Side-chain edits to a minibinder for a DUF2283 domain-containing protein

The starting design is an 89-residue, mostly helical minibinder modelled against a DUF2283 domain-containing protein from Cyanophyceae. All structures and outcomes described here are model predictions, not experimental results.

Target sequence: MDNLKIYHDQQAKTLTIWFDDPQKEFLVDEVEENLSLIKDQQGNIIGIERLNYLGTKLDASKVEFVDF

Starting design: PLPPEARRLIQEAAERAAQTDDPDEIERIFAELIAELERRGYKVFRHEFAFAVRQAPAYQNNPRLQEVIEELIRRIRFNSKAGKARLLQ

Co-folded model of the target and the binder:
């Protein structure tokens, strides 16, 4: 794996960014009211989840890639 | 995707929830559903739950239920460090 994945659920107002396979999800560590770290069985962070995300519909034109 | 039995349980909960206008009763119905899914050993992700519940005819035919359920999808804590999936306000 794999591509960076962004799950934006506009109805539920959630945004999840996956750094690894979502099927590896084991534990969600709620570090703040609206922010969680998604971890696999080994404790590696494989995603972040924003609740109450009020952004508009995302598409490629709203994503900026910046190399350093 | 979720197994057929888990999808059936989600649809049955939506049908029960459609029989009431009380948001607190709807919340209780879904809290019971989440507990039952965990008791049966189903690992349920937020996006899988959202997809399954939105396919239920009871959800699709009831705008008030849609509003409450969308709030619940956001508030349910799936696979939480603090415990198994639960509702938080």
């Amino acid at each position: 794996m794999d591509n960076l994945k962004i799950y934006h659920d506009q109805q539920a107002k959630t945004l999840t960014i996956w750094f690894d396979d979502p099927q590896k999800e084991f534990l969600v560590d709620e570090v703040e009211e609206n922010l969680s770290l998604i971890k696999d069985q080994q404790g590696n962070i494989i995603g972040i989840e924003r609740l109450n995300y009020l952004g508009t519909k995302l598409d490629a034109s709203k994503v900026e890639f910046v190399d350093f | 995707p979720l197994p057929p039995e888990a999808r059936r349980l989600i649809q049955e909960a939506a049908e029960r929830a459609a029989q009431t206008d009380d948001p607190d009763e709807i919340e209780r119905i879904f809290a019971e559903l989440i507990a039952e899914l965990e008791r049966r050993g189903y690992k349920v992700f937020r996006h899988e739950f959202a997809f399954a519940v939105r396919q239920a005819p009871a959800y699709q035919n009831n705008p008030r239920l849609q509003e409450v359920i969308e709030e619940l999808i956001r508030r349910i804590r799936f696979n939480s460090k603090a415990g198994k999936a639960r509702l938080l306000q």

The binder's K43 and F45 rest against the target's Q23–F26 stretch, while its R54, Y59, E70, I73 and R74 gather around target D9, Q11 and A12. Binder N79 and K81 pair backbone to backbone with target V28, and R46 and R86 form salt bridges with target E49 and E30, respectively. Each step edits the template, meaning the best design so far, and is compared with it. Residues belong to the binder unless assigned to the target.

Step 1. With R77E, predicted affinity for the target decreases. R77, on a strand, packs against target E30 and hydrogen-bonds to the backbone of target E33. The variant has no reliable placement, but a glutamate facing these acidic residues would plausibly be repelled. The starting design remains the template.

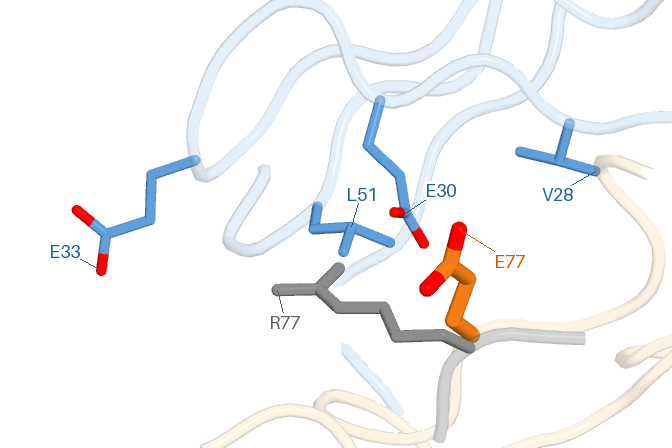
R77E overlaid on the template's pose near target V28, E30 and E33, with the old side chain gray, the new one orange and target residues blue. Here and below, any dashes link polar atoms that lie close in one sampled model; the text follows the consensus of the predictions, so the two can differ.

Step 2. For E70I/I73V/R77E, the predicted direction of binding is downward. In the fifth helix, E70 touches target Q11 and hydrogen-bonds to the backbone of target A12, against which I73 packs. The new contacts are uncertain. Since R77E is unfavorable alone, this rejected variant says little about the other edits.

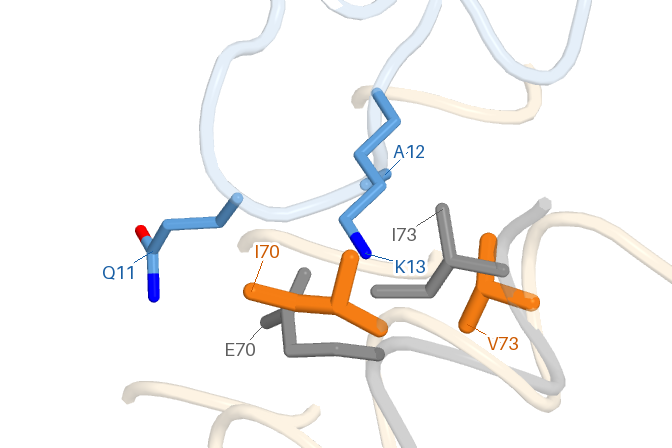
E70I and I73V overlaid on the template's pose near target Q11, A12 and K13.

Step 3. Due to K43E/E48Q/R74E, the modelled interaction is undermined. K43 hydrogen-bonds to the backbone of target E25 and F26, R74 engages target A12 and N52, and E48 only grazes target Q23. The variant cannot be placed dependably and is dropped. Reversing both positive charges may suit this acidic target poorly, though no edit is isolated.

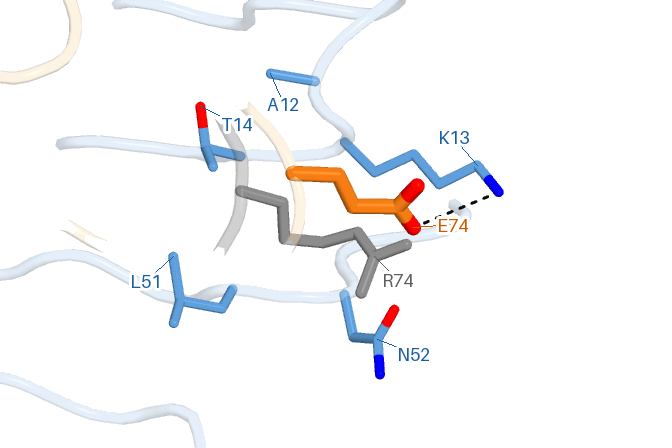
R74E with target A12, K13 and N52.

Step 4. If F45W is tested, it should come out behind the template. F45 sits in a loop and packs against target Q23 and E25. The model finds no convincing arrangement with tryptophan, whose larger ring system may be too bulky here. Phenylalanine stays.

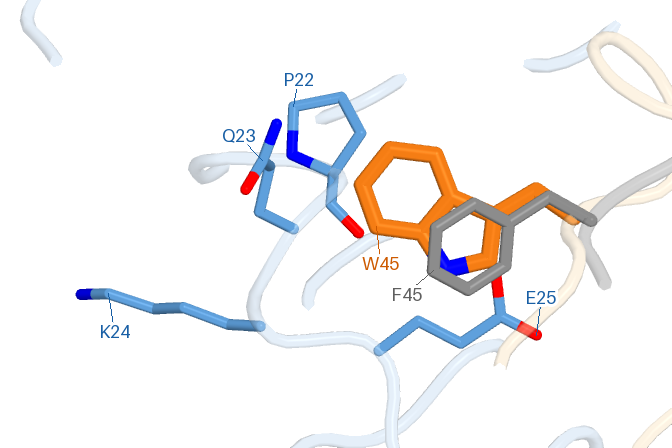
F45W with target P22, Q23 and E25.

Step 5. The F45N/H47Q variant shows reduced binding in the prediction. Small polar amides replace the rings that pack against target Q23 and E25 (F45) and target Y7 (H47). Lost packing is a reasonable explanation, but the binding mode is unresolved and either edit could be responsible. Neither is kept.

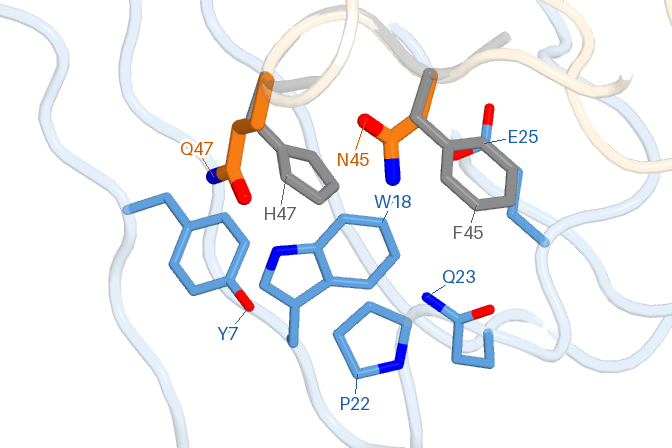
F45N and H47Q overlaid on the template's pose near target Y7, Q23 and E25.

Step 6. With K43V/R54K, affinity will probably decrease. Valine cannot reproduce side-chain hydrogen bonds from K43 to the target backbone. Lysine preserves the charge of R54, in the third helix, but may be too short to both pair with target D9 and pack against target Q11. Without a trustworthy pose these remain inferences, and the template stands.

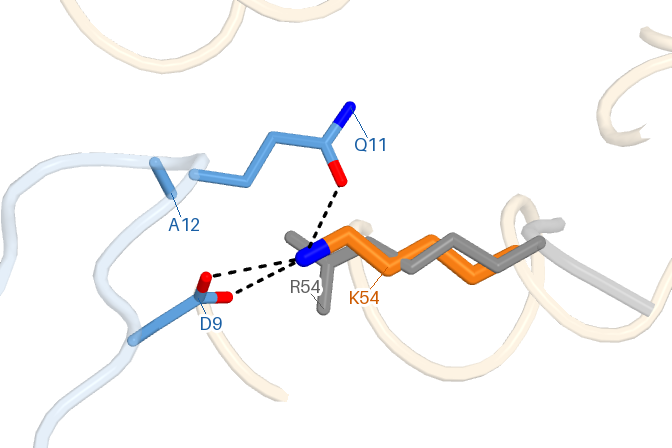
R54K with target D9, Q11 and A12.

Step 7. For F45L, predicted binding moves sharply upward. Leucine keeps the packing against target Q23 and E25 and also reaches target P22. Elsewhere, E48 gains a hydrogen bond to target Q23 and R77 a salt bridge with target E30, while R46 stops packing against target E49 and S80 loses its hydrogen bond to target E30. A compact, branched hydrophobe appears to seat better than a ring, letting the wider interface adjust. This variant becomes the template.

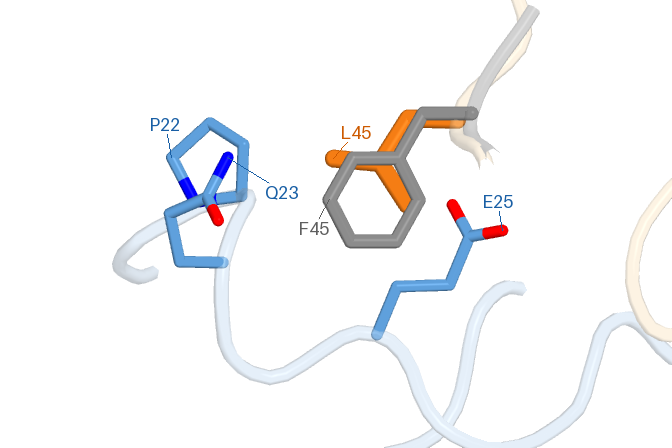
F45L with target P22, Q23 and E25.

Step 8. Due to H47M/K81Y, the modelled interaction is severely undermined. H47 packs against target Y7, and K81, in a loop, lies against target L27 and forms a salt bridge with target D29. Methionine gives up the ring and tyrosine the charge. No dependable pose shows which matters more, and both edits are discarded.

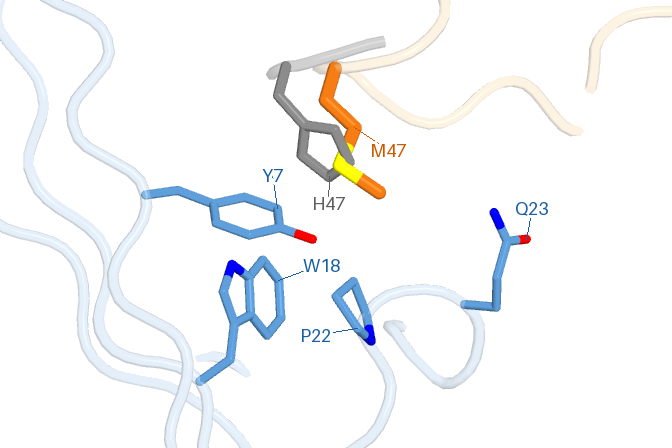
H47M with target Y7, W18, P22 and Q23.

Step 9. If E48H/F78N is tested, it should fall far behind the template. Histidine may not preserve the hydrogen bond from E48 to target Q23. F78 only brushes target E25 and V28, but its hydrophobic ring could support the binder's own strand. The variant's position on the target is uncertain, and it is not retained.

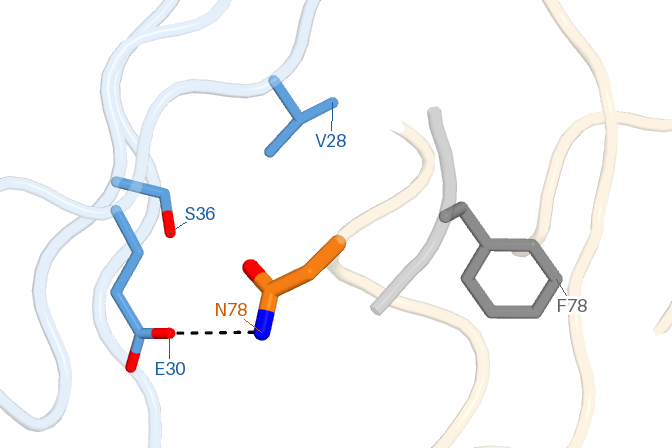
F78N with target V28, E30 and S36.

Step 10. The N79S/K81F variant shows greatly reduced binding in the model. N79 hydrogen-bonds to target E25 and pairs with the backbone of target V28. Serine could keep the backbone pairing but has less reach, and phenylalanine at 81 cannot form a salt bridge with target D29. The new contacts are unresolved, and the template is unchanged.

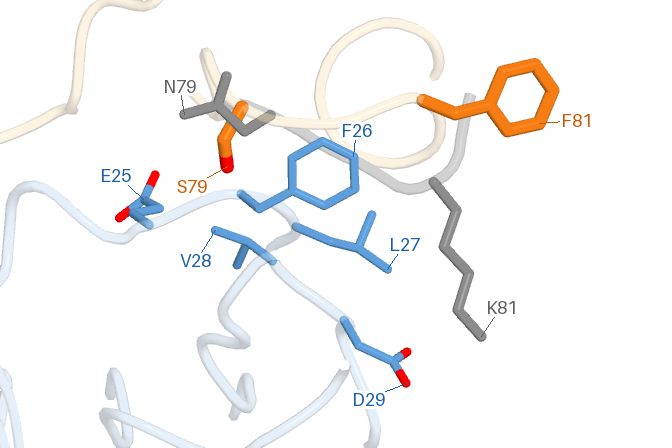
N79S and K81F overlaid on the template's pose near target E25, L27, V28 and D29.

Step 11. With H47I/R77M/N79Y, affinity is expected to drop steeply. The edits remove the ring against target Y7, the charge paired with target E30 and the small amide bonded to target E25. Any of these could explain why the model cannot settle on a complex. None is carried forward.

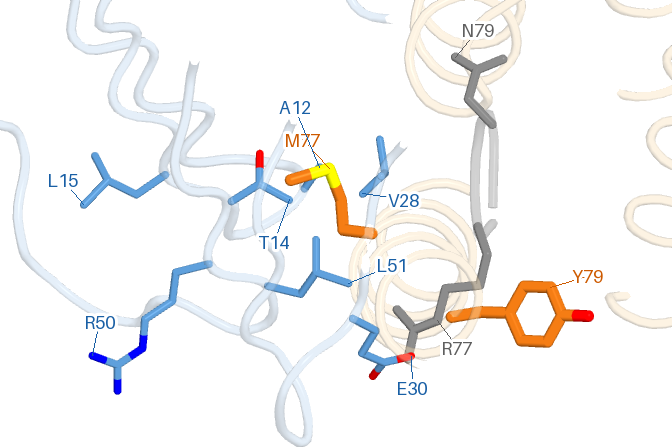
R77M and N79Y overlaid on the template's pose near target T14, V28, E30 and L51.

Step 12. For E70N/A82D, the predicted direction of binding is upward. N70 still packs against target Q11, and although the hydrogen bond to the backbone of target A12 goes, so does the negative charge close to target D9. Position 82, in a loop, has no lasting target contact before or after, while nearby K81 loses its salt bridge with target D29. Relieved repulsion is the likeliest reason for the gain, though the edits are not separated. Both enter the template.

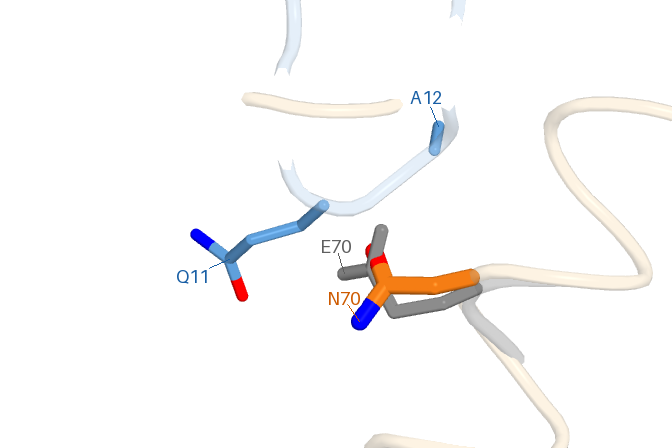
E70N with target Q11 and A12.

Step 13. Due to L45Y/N70E, the modelled interaction is badly weakened. Tyrosine puts a ring back where leucine packs against target P22, Q23 and E25, and glutamate restores the charge that lay near target D9. The result fits the earlier trends at both positions, but no credible pose emerges to apportion the loss. L45 and N70 stay.

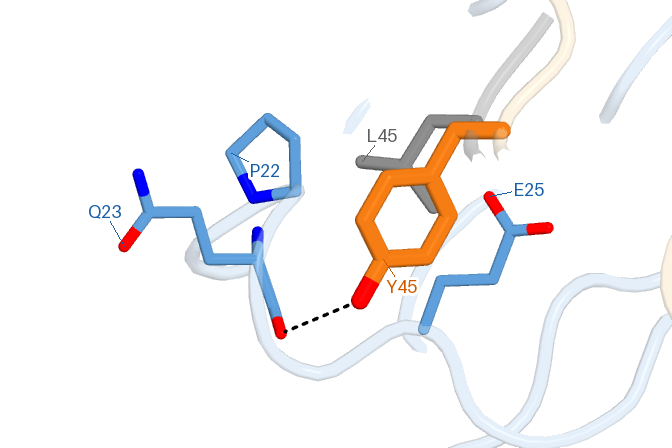
L45Y with target P22, Q23 and E25.

Step 14. If V68I is tested, it should come out about level with the template. Neither residue at this fifth-helix position makes sustained contact with the target. The salt bridge between K81 and target D29 reappears without a clear benefit, suggesting that it contributes little. The edit is not adopted.

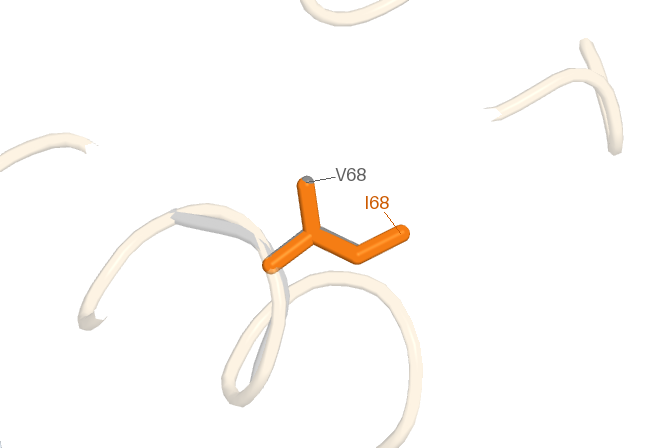
V68I, with no target residue close enough to be drawn.

Step 15. The I34L/F51L/R74S variant shows improved binding in the prediction. Positions 34 and 51, in the second and third helices, stay off the interface. In the template, R74 hydrogen-bonds to the backbone of target A12 and packs against target K13 and N52, which sets its positive charge beside that lysine. Serine only skims target A12, T14 and L51. Removing the repulsion may outweigh the lost contacts, although the leucines could also help through internal packing. All three edits are carried forward.

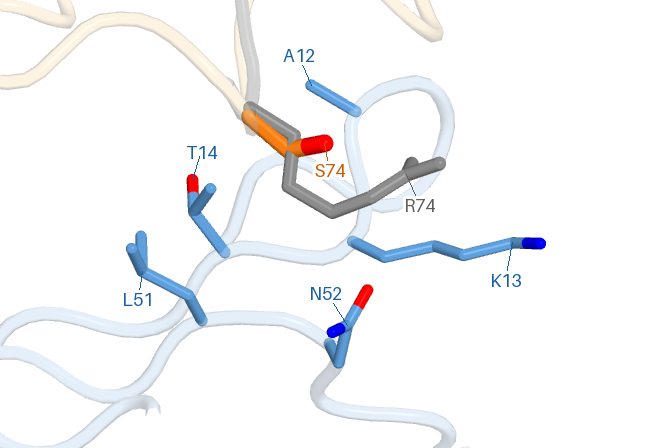
R74S with target A12, K13, T14, L51 and N52.

Step 16. With K43Q/R46S/N70L, affinity will probably decrease sharply. In the template, K43 hydrogen-bonds to the backbone of target Q23 and E25, R46 packs against target T14 and pairs with target E49, and N70 both packs against and hydrogen-bonds to target Q11. The edits strip away charge at 43 and 46 and polarity at 70, plausibly breaking these links. The variant has no secure placement and is rejected.

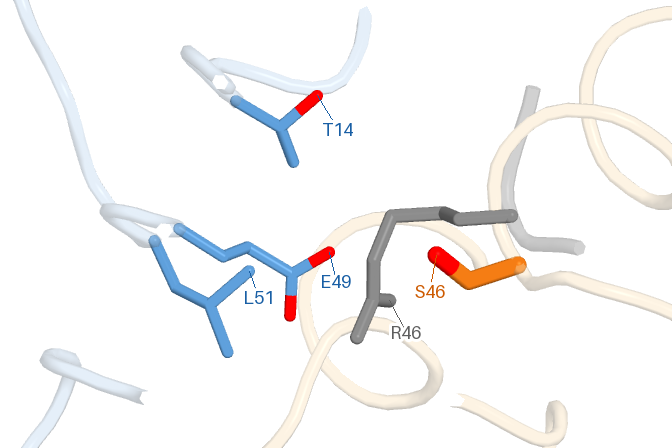
R46S overlaid on the template's pose near target T14, E49 and L51.

The best design overall is that of step 15, which carries I34L/F45L/F51L/E70N/R74S/A82D. Its interface is confidently modelled, and it is predicted to bind far better than the starting design.

Final design: PLPPEARRLIQEAAERAAQTDDPDEIERIFAELLAELERRGYKVLRHEFALAVRQAPAYQNNPRLQEVINELISRIRFNSKDGKARLLQ

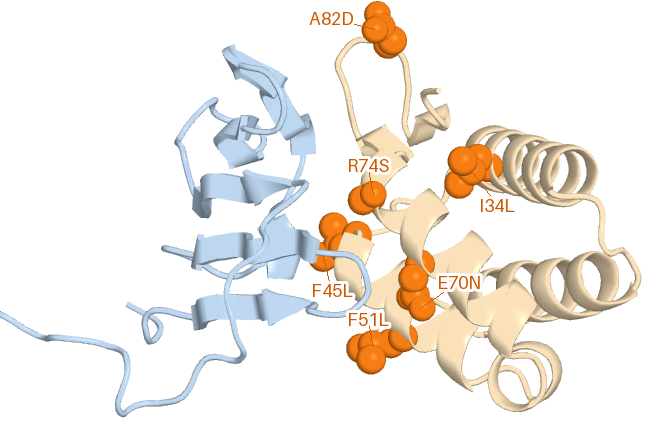
The final complex, with the target pale blue, the binder pale orange and the side chains that differ from the start as orange spheres.

The predictions most clearly favor a medium-sized aliphatic side chain, leucine, at binder position 45, against target P22, Q23 and E25. They also favor keeping positive charges opposite the target's acids: R77 at target E30, R46 at target E49 and R54 at target D9. Of these, only R77 is tested alone. The rest of the modelled interface uses hydrogen bonds from K43 and E48 around target Q23, from N79 to target E25 and V28, and from Y59 and N70 to target Q11, with H47 packed on target Y7 and I73 on target A12.

On the weaker evidence of combined edits, the predictions favor a neutral amide at 70 and a small, uncharged residue at 74, which avoid like charges beside target D9 and K13. They disfavor aromatic rings at 45, an acid at 77, and replacing several established polar contacts at once.